User: The target is a bacterial DUF2795 domain-containing protein: MAQQQRHPAPGPRTPNPVQVQKYLGGIDYPAGKEDIVKRAHAEGADKTVMDALERIPDQEYSSPTAVSKALGQLH

The starting design is an 87-residue minibinder: SFAEIMRLFSILDRQIINRPRRMSIAEKERALANAKRTLAELRDKLAEYRRQYGDAPELEFTFRWNQNAIKKFERELEAEKARVAAQ

Where is the site?

Expert: It includes the target's helical residues Val18, Gln19, Gln21, Lys22, Pro64, Thr65 and Lys69, with loop residues Leu24 to Ile27, Tyr29, Ser62 and Ser63. All structures and binding effects here are computed, not measured.

User: Is M6D, in the binder's helix 1, beneficial, detrimental or neutral?

Expert: Detrimental, by prediction. A flexible hydrophobic side chain becomes a short acid, but neither design docks reliably, so contacts cannot explain the decline. The starting design remains the current lead.

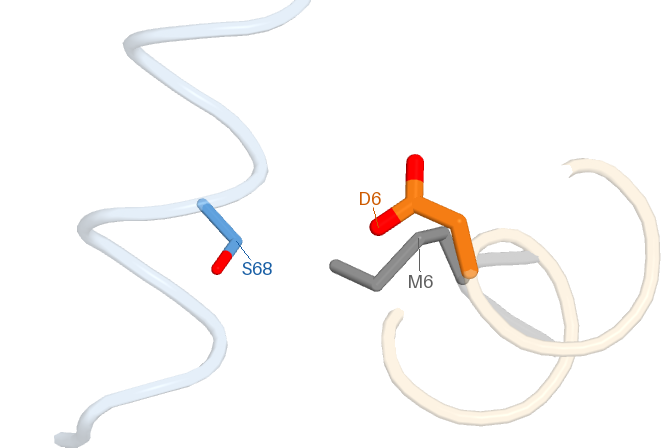
M6D near target Ser68, with the old binder overlaid on the new pose, the old side chain gray, the new orange and target residues blue. The close-ups each come from a single predicted structure, whose polar contacts are dashed; a bond that most other predictions lack is treated as absent in the text.

User: Does S10A weaken or strengthen the association?

Expert: It weakens it in the model and is dropped. Helix 1 loses a hydroxyl, but with no dependable pose the cause is unclear.

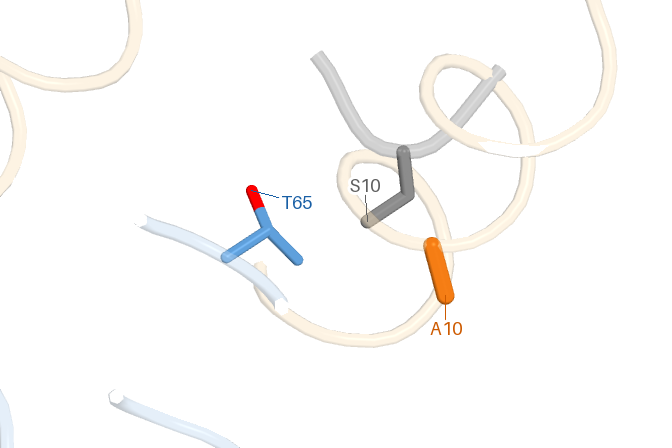
S10A beside target Thr65.

User: Should I worry that N18D+F61Y might wreck binding?

Expert: No, it is predicted to enhance it, and it becomes the current lead. A credible pose emerges: the binder's loop residue Asp18 hydrogen-bonds to target Ser62, while Tyr61 in helix 3 rests against target Gly25 and Pro64. Glycine and proline offer surfaces that suit an aromatic ring, though either mutation could account for the gain.

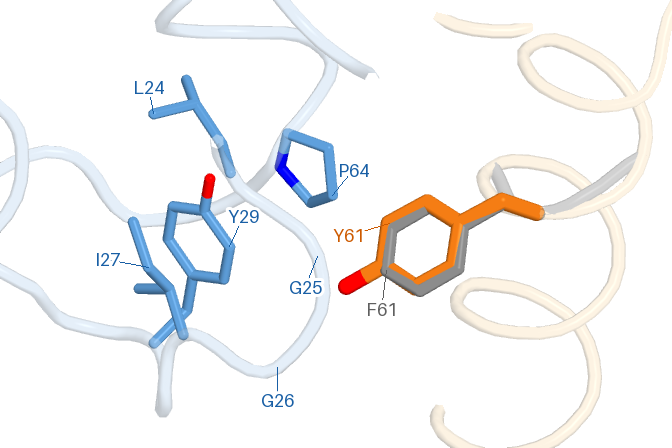
F61Y near target Gly25, Tyr29 and Pro64, with the old binder overlaid on the new pose.

User: Which label fits F9M+A56I+Y61K+T62D: beneficial, detrimental or neutral?

Expert: Strongly detrimental, as predicted, so it is discarded. In the current lead, helix 1's Phe9 sits against target Thr65 and Tyr61 covers target Gly25 and Pro64, while loop Ala56 and helix 3's Thr62 make only glancing contacts. The variant has no reliable placement. New charges near target Pro64 may be unwelcome, but no mutation is isolated.

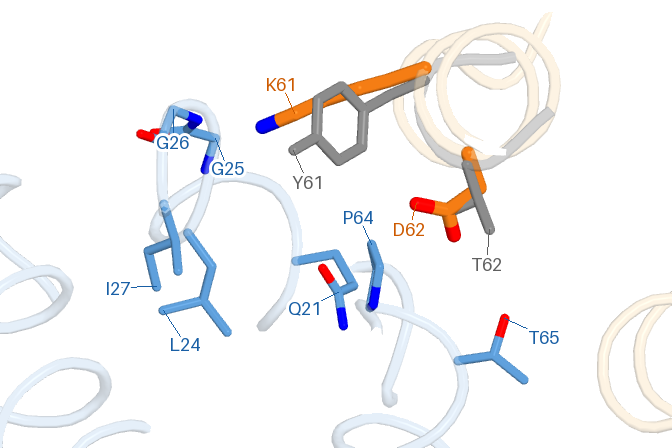
Y61K+T62D overlaid on the earlier pose, near target Gly25, Pro64 and Thr65.

User: Does I11L+R19P+N66D loosen or tighten binding?

Expert: It is predicted to tighten it, and all three mutations carry forward. Binder positions 11 (helix 1) and 19 (a loop) have no persistent target contact before or after, and position 66 (helix 3) still grazes target Thr65. Binder Arg14 moves away from target Lys69, possibly easing repulsion, but Asp18 loses its hydrogen bond. The contacts offer no clear explanation.

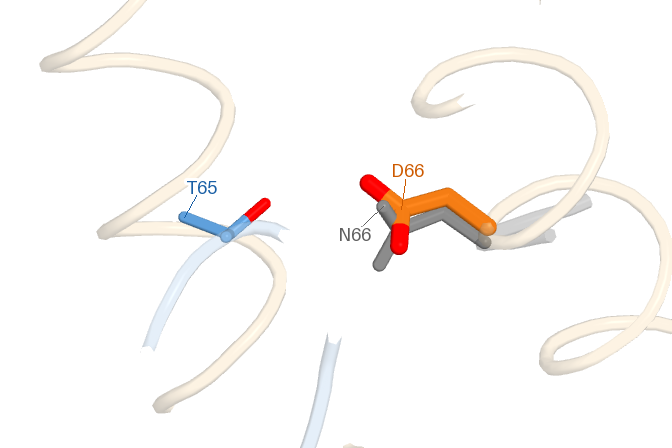
N66D beside target Thr65.

User: Is F9T+Y61V+W65V cause for concern?

Expert: Yes, predicted binding is far worse, and the current lead stands. Binder Phe9 and Tyr61 lose their rings, as does helix 3's Trp65, which lies against target Tyr29, Ser63 and Pro64. Docking becomes uncertain. Small beta-branched replacements probably cover too little surface, and they also suit helices less well.

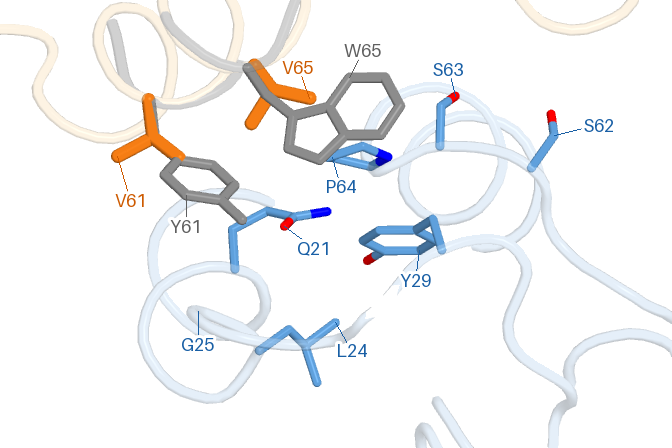
Y61V+W65V overlaid on the earlier pose, near target Gly25, Tyr29 and Pro64.

User: How would you label E58L?

Expert: Highly detrimental in the prediction, so Glu58 stays. This helix 3 residue leans on target Val18, and leucine leaves no trustworthy pose. Although valine is hydrophobic, the target's nearby Gln19, Gln21 and Lys22 may favor a side chain with a polar tip.

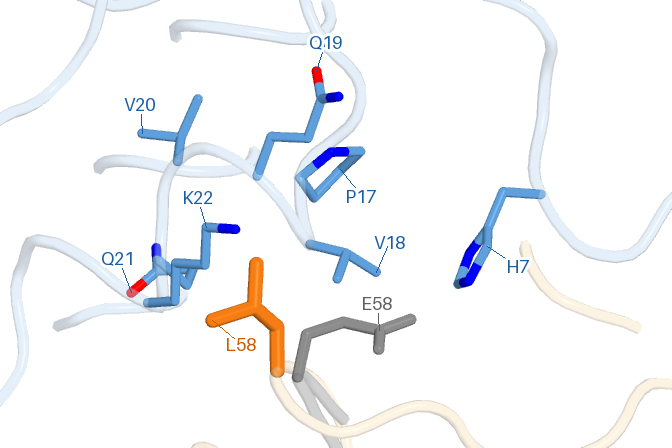
E58L overlaid on the earlier pose, near target Val18, Gln19, Gln21 and Lys22.

User: Does S10D+R22D+T62I+W65F weaken or strengthen the association?

Expert: It strengthens the computed association and becomes the current lead. Where binder Ser10 only brushes target Thr65 and Lys69, Asp10 lies against that lysine and forms a salt bridge. Phe65 keeps tryptophan's partners, Ile62 makes light contact, and loop position 22 still has no lasting partner. Binder Met6 now meets target Val18, and Ile17 meets target Ser63, although Arg14 again nears the like-charged lysine. The salt bridge plausibly helps, but the credit cannot be separated.

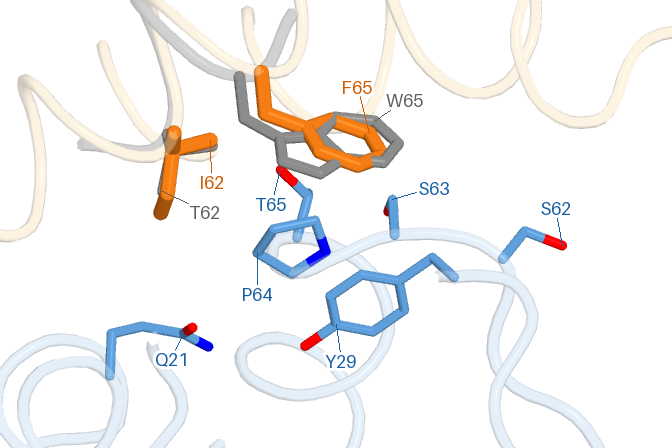
T62I+W65F near target Gln21, Tyr29, Ser63 and Pro64.

User: Should I worry about F65H?

Expert: Yes, binding is expected to worsen sharply, so Phe65 stays. Histidine retains target Ser63 and Pro64 but loses target Tyr29. Binder Glu58 gains a hydrogen bond to target His7, and Arg14 leaves target Lys69, yet neither compensates. The smaller, more polar ring probably fits this patch poorly.

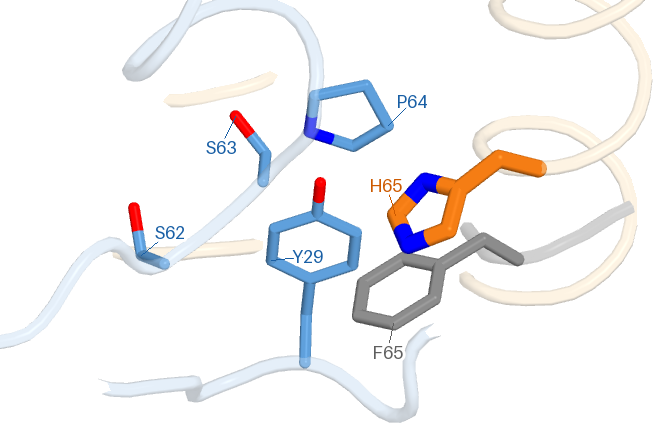
F65H near target Tyr29, Ser63 and Pro64.

User: Beneficial, detrimental or neutral: F9N+D18Y+F65Y?

Expert: Very detrimental in the model, and it is set aside. It alters binder Phe9 and Phe65, both seated on the target, plus Asp18, which skims target Ser62. No convincing pose remains. Replacing the Phe9 ring with a small amide may contribute.

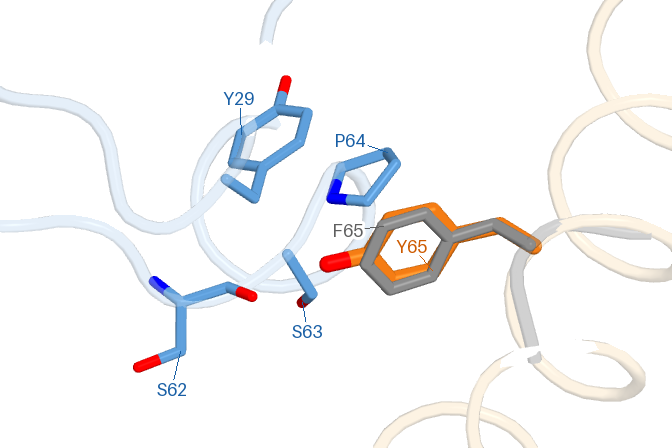
F65Y overlaid on the earlier pose, near target Tyr29, Ser63 and Pro64.

User: Does E58W make binding weaker or stronger?

Expert: Weaker, by prediction, so it is not kept. Binder Glu58 spans target Val18, Gln19 and Gln21, whereas tryptophan keeps only the last. The pose shifts: binder Ile62 settles onto target Pro64, but the binder's Met6 and Asp10 lose their packing. The bulky ring may be displacing the binder.

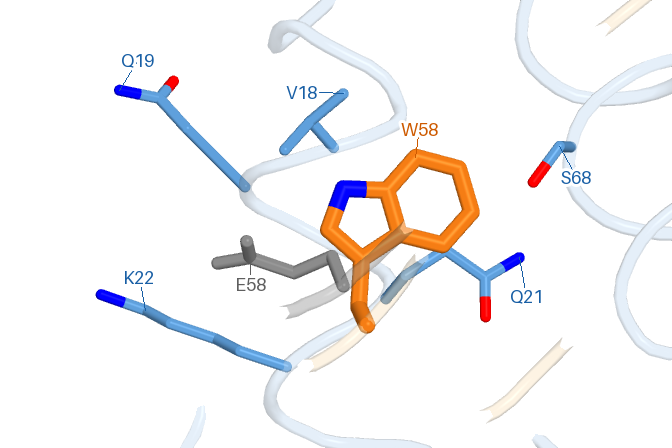
E58W near target Val18, Gln19, Gln21 and Lys22.

User: Could F2I+E58P+Y61F+F65Y damage binding?

Expert: Yes, predicted binding falls steeply, and the current lead holds. In helix 1, Ile2 only grazes target Val18, which Phe2 presses against. Pro58 loses target Gln21 and may disturb helix 3. Phe61 still meets target Pro64, and Tyr65 keeps its packing while adding a hydrogen bond to target Ser62's backbone. That extra bond does not rescue the combination.

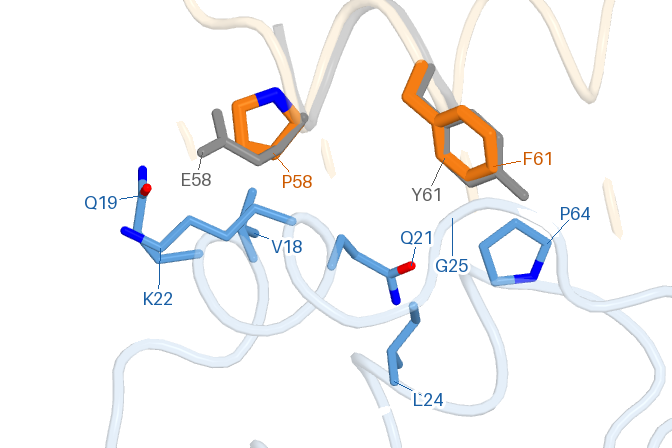
E58P+Y61F near target Val18, Gln19, Gln21 and Pro64.

User: What label does M6I+F9T+D13H+Y61F get?

Expert: Severely detrimental, as computed, so it is rejected. In the current lead, Met6 contacts target Val18, Tyr61 meets target Pro64, and Phe9 and Asp13 rest on target Thr65. Asp13, in helix 1, also hydrogen-bonds to target Ser63. The variant cannot be placed confidently, perhaps because several supports change at once.

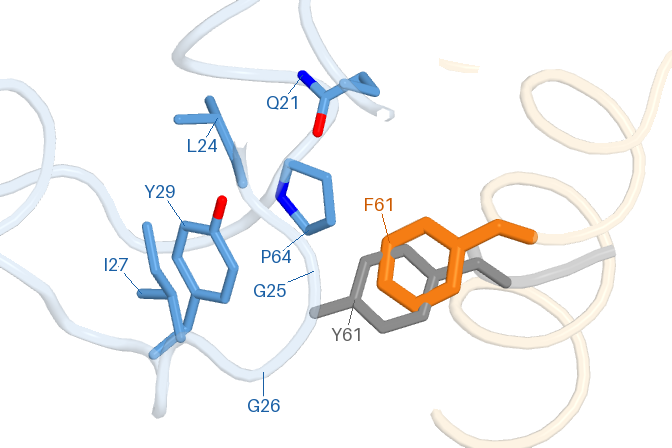
Y61F near target Gln21, Gly25 and Pro64.

User: Does F2W+D10L+D13T weaken or strengthen the association?

Expert: It greatly weakens the modelled association and is dropped. Binder Trp2 adds target His7 and Pro8 to its contacts. However, Leu10 touches target Thr65 and Lys69 without a salt bridge, and Thr13 loses the hydrogen bond to target Ser63. Binder Met6 and Glu58 also lose some packing. Added hydrophobic contact seems a poor trade for those polar interactions.

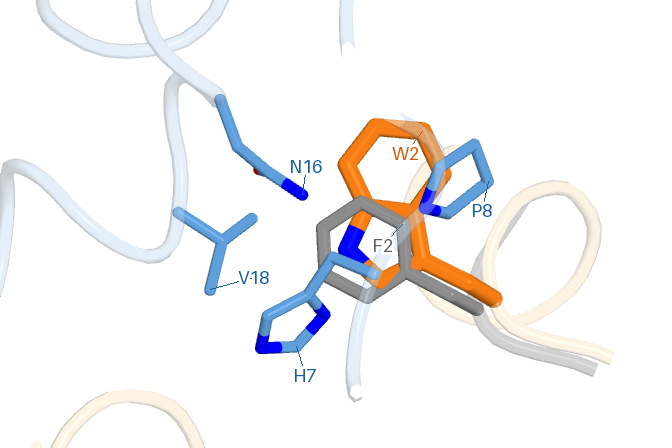
F2W near target His7, Pro8 and Val18, with the old binder overlaid on the new pose.

User: Should Y61H worry me?

Expert: Yes, binding is predicted to worsen, so Tyr61 stays. Tyrosine sits against target Pro64, while histidine only skims it and target Gln21. The smaller ring probably covers the proline less well, and a new contact between binder Tyr49 and target His7 does not make up for it.

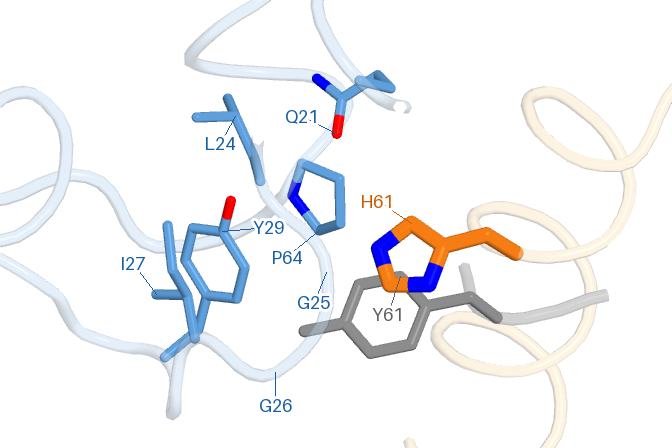
Y61H near target Gln21, Gly25 and Pro64.

User: Is F2V beneficial, detrimental or neutral?

Expert: Beneficial, by prediction, and it joins the current lead. Binder Val2 hardly reaches target Val18, which the phenylalanine rests on. The contacts do not explain the gain, but the ring appears dispensable.

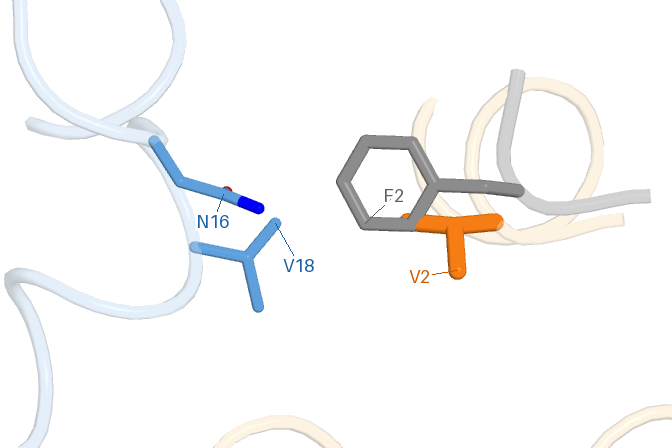
F2V near target Asn16 and Val18.

User: Does A56S loosen or tighten binding?

Expert: It is predicted to tighten it, and it is kept. Neither residue at this binder loop position contacts the target consistently, so any benefit from serine's hydroxyl is presumably indirect.

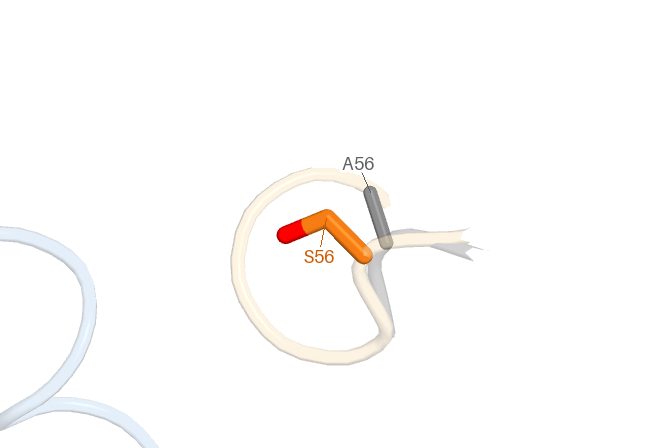
A56S, with no target residue close enough to draw.

User: Which design is best overall?

Expert: The one carrying F2V+S10D+I11L+N18D+R19P+R22D+A56S+F61Y+T62I+W65F+N66D, which is predicted to be far better than the start and has a confidently modelled interface.

Its sequence is: SVAEIMRLFDLLDRQIIDPPRDMSIAEKERALANAKRTLAELRDKLAEYRRQYGDSPELEYIFRFDQNAIKKFERELEAEKARVAAQ

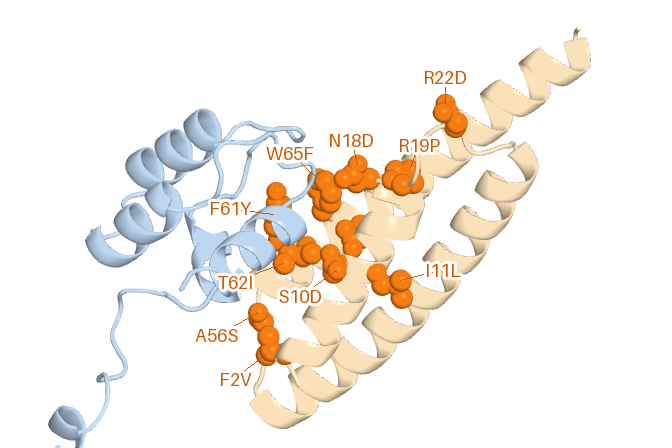
The final complex, with the target pale blue, the binder pale orange and side chains that differ from the start as orange spheres.

User: What does this target want from a binder?

Expert: The predictions favor an interface built on helices 1 and 3. Along helix 1, they favor hydrophobic Met6, Phe9 and Ile17 against the target's Val18, Thr65 and Ser62–Ser63, respectively. Short acids sit between them, with Asp10 pairing with target Lys69 and Asp13 hydrogen-bonding to target Ser63. Evidence for these comes mostly from contacts and combined mutations.

On helix 3, single mutations support Glu58 beside target Val18, Gln19, Gln21 and Lys22, Tyr61 on target Pro64, and Phe65 across target Tyr29, Ser63 and Pro64. Binder Leu59 adds packing on target Val18. At the periphery, Val2 and Ser56 are favored.

The predictions argue against histidine at binder positions 61 or 65, leucine or tryptophan at 58, and combinations that remove the Phe9 ring or the acids at 10 and 13.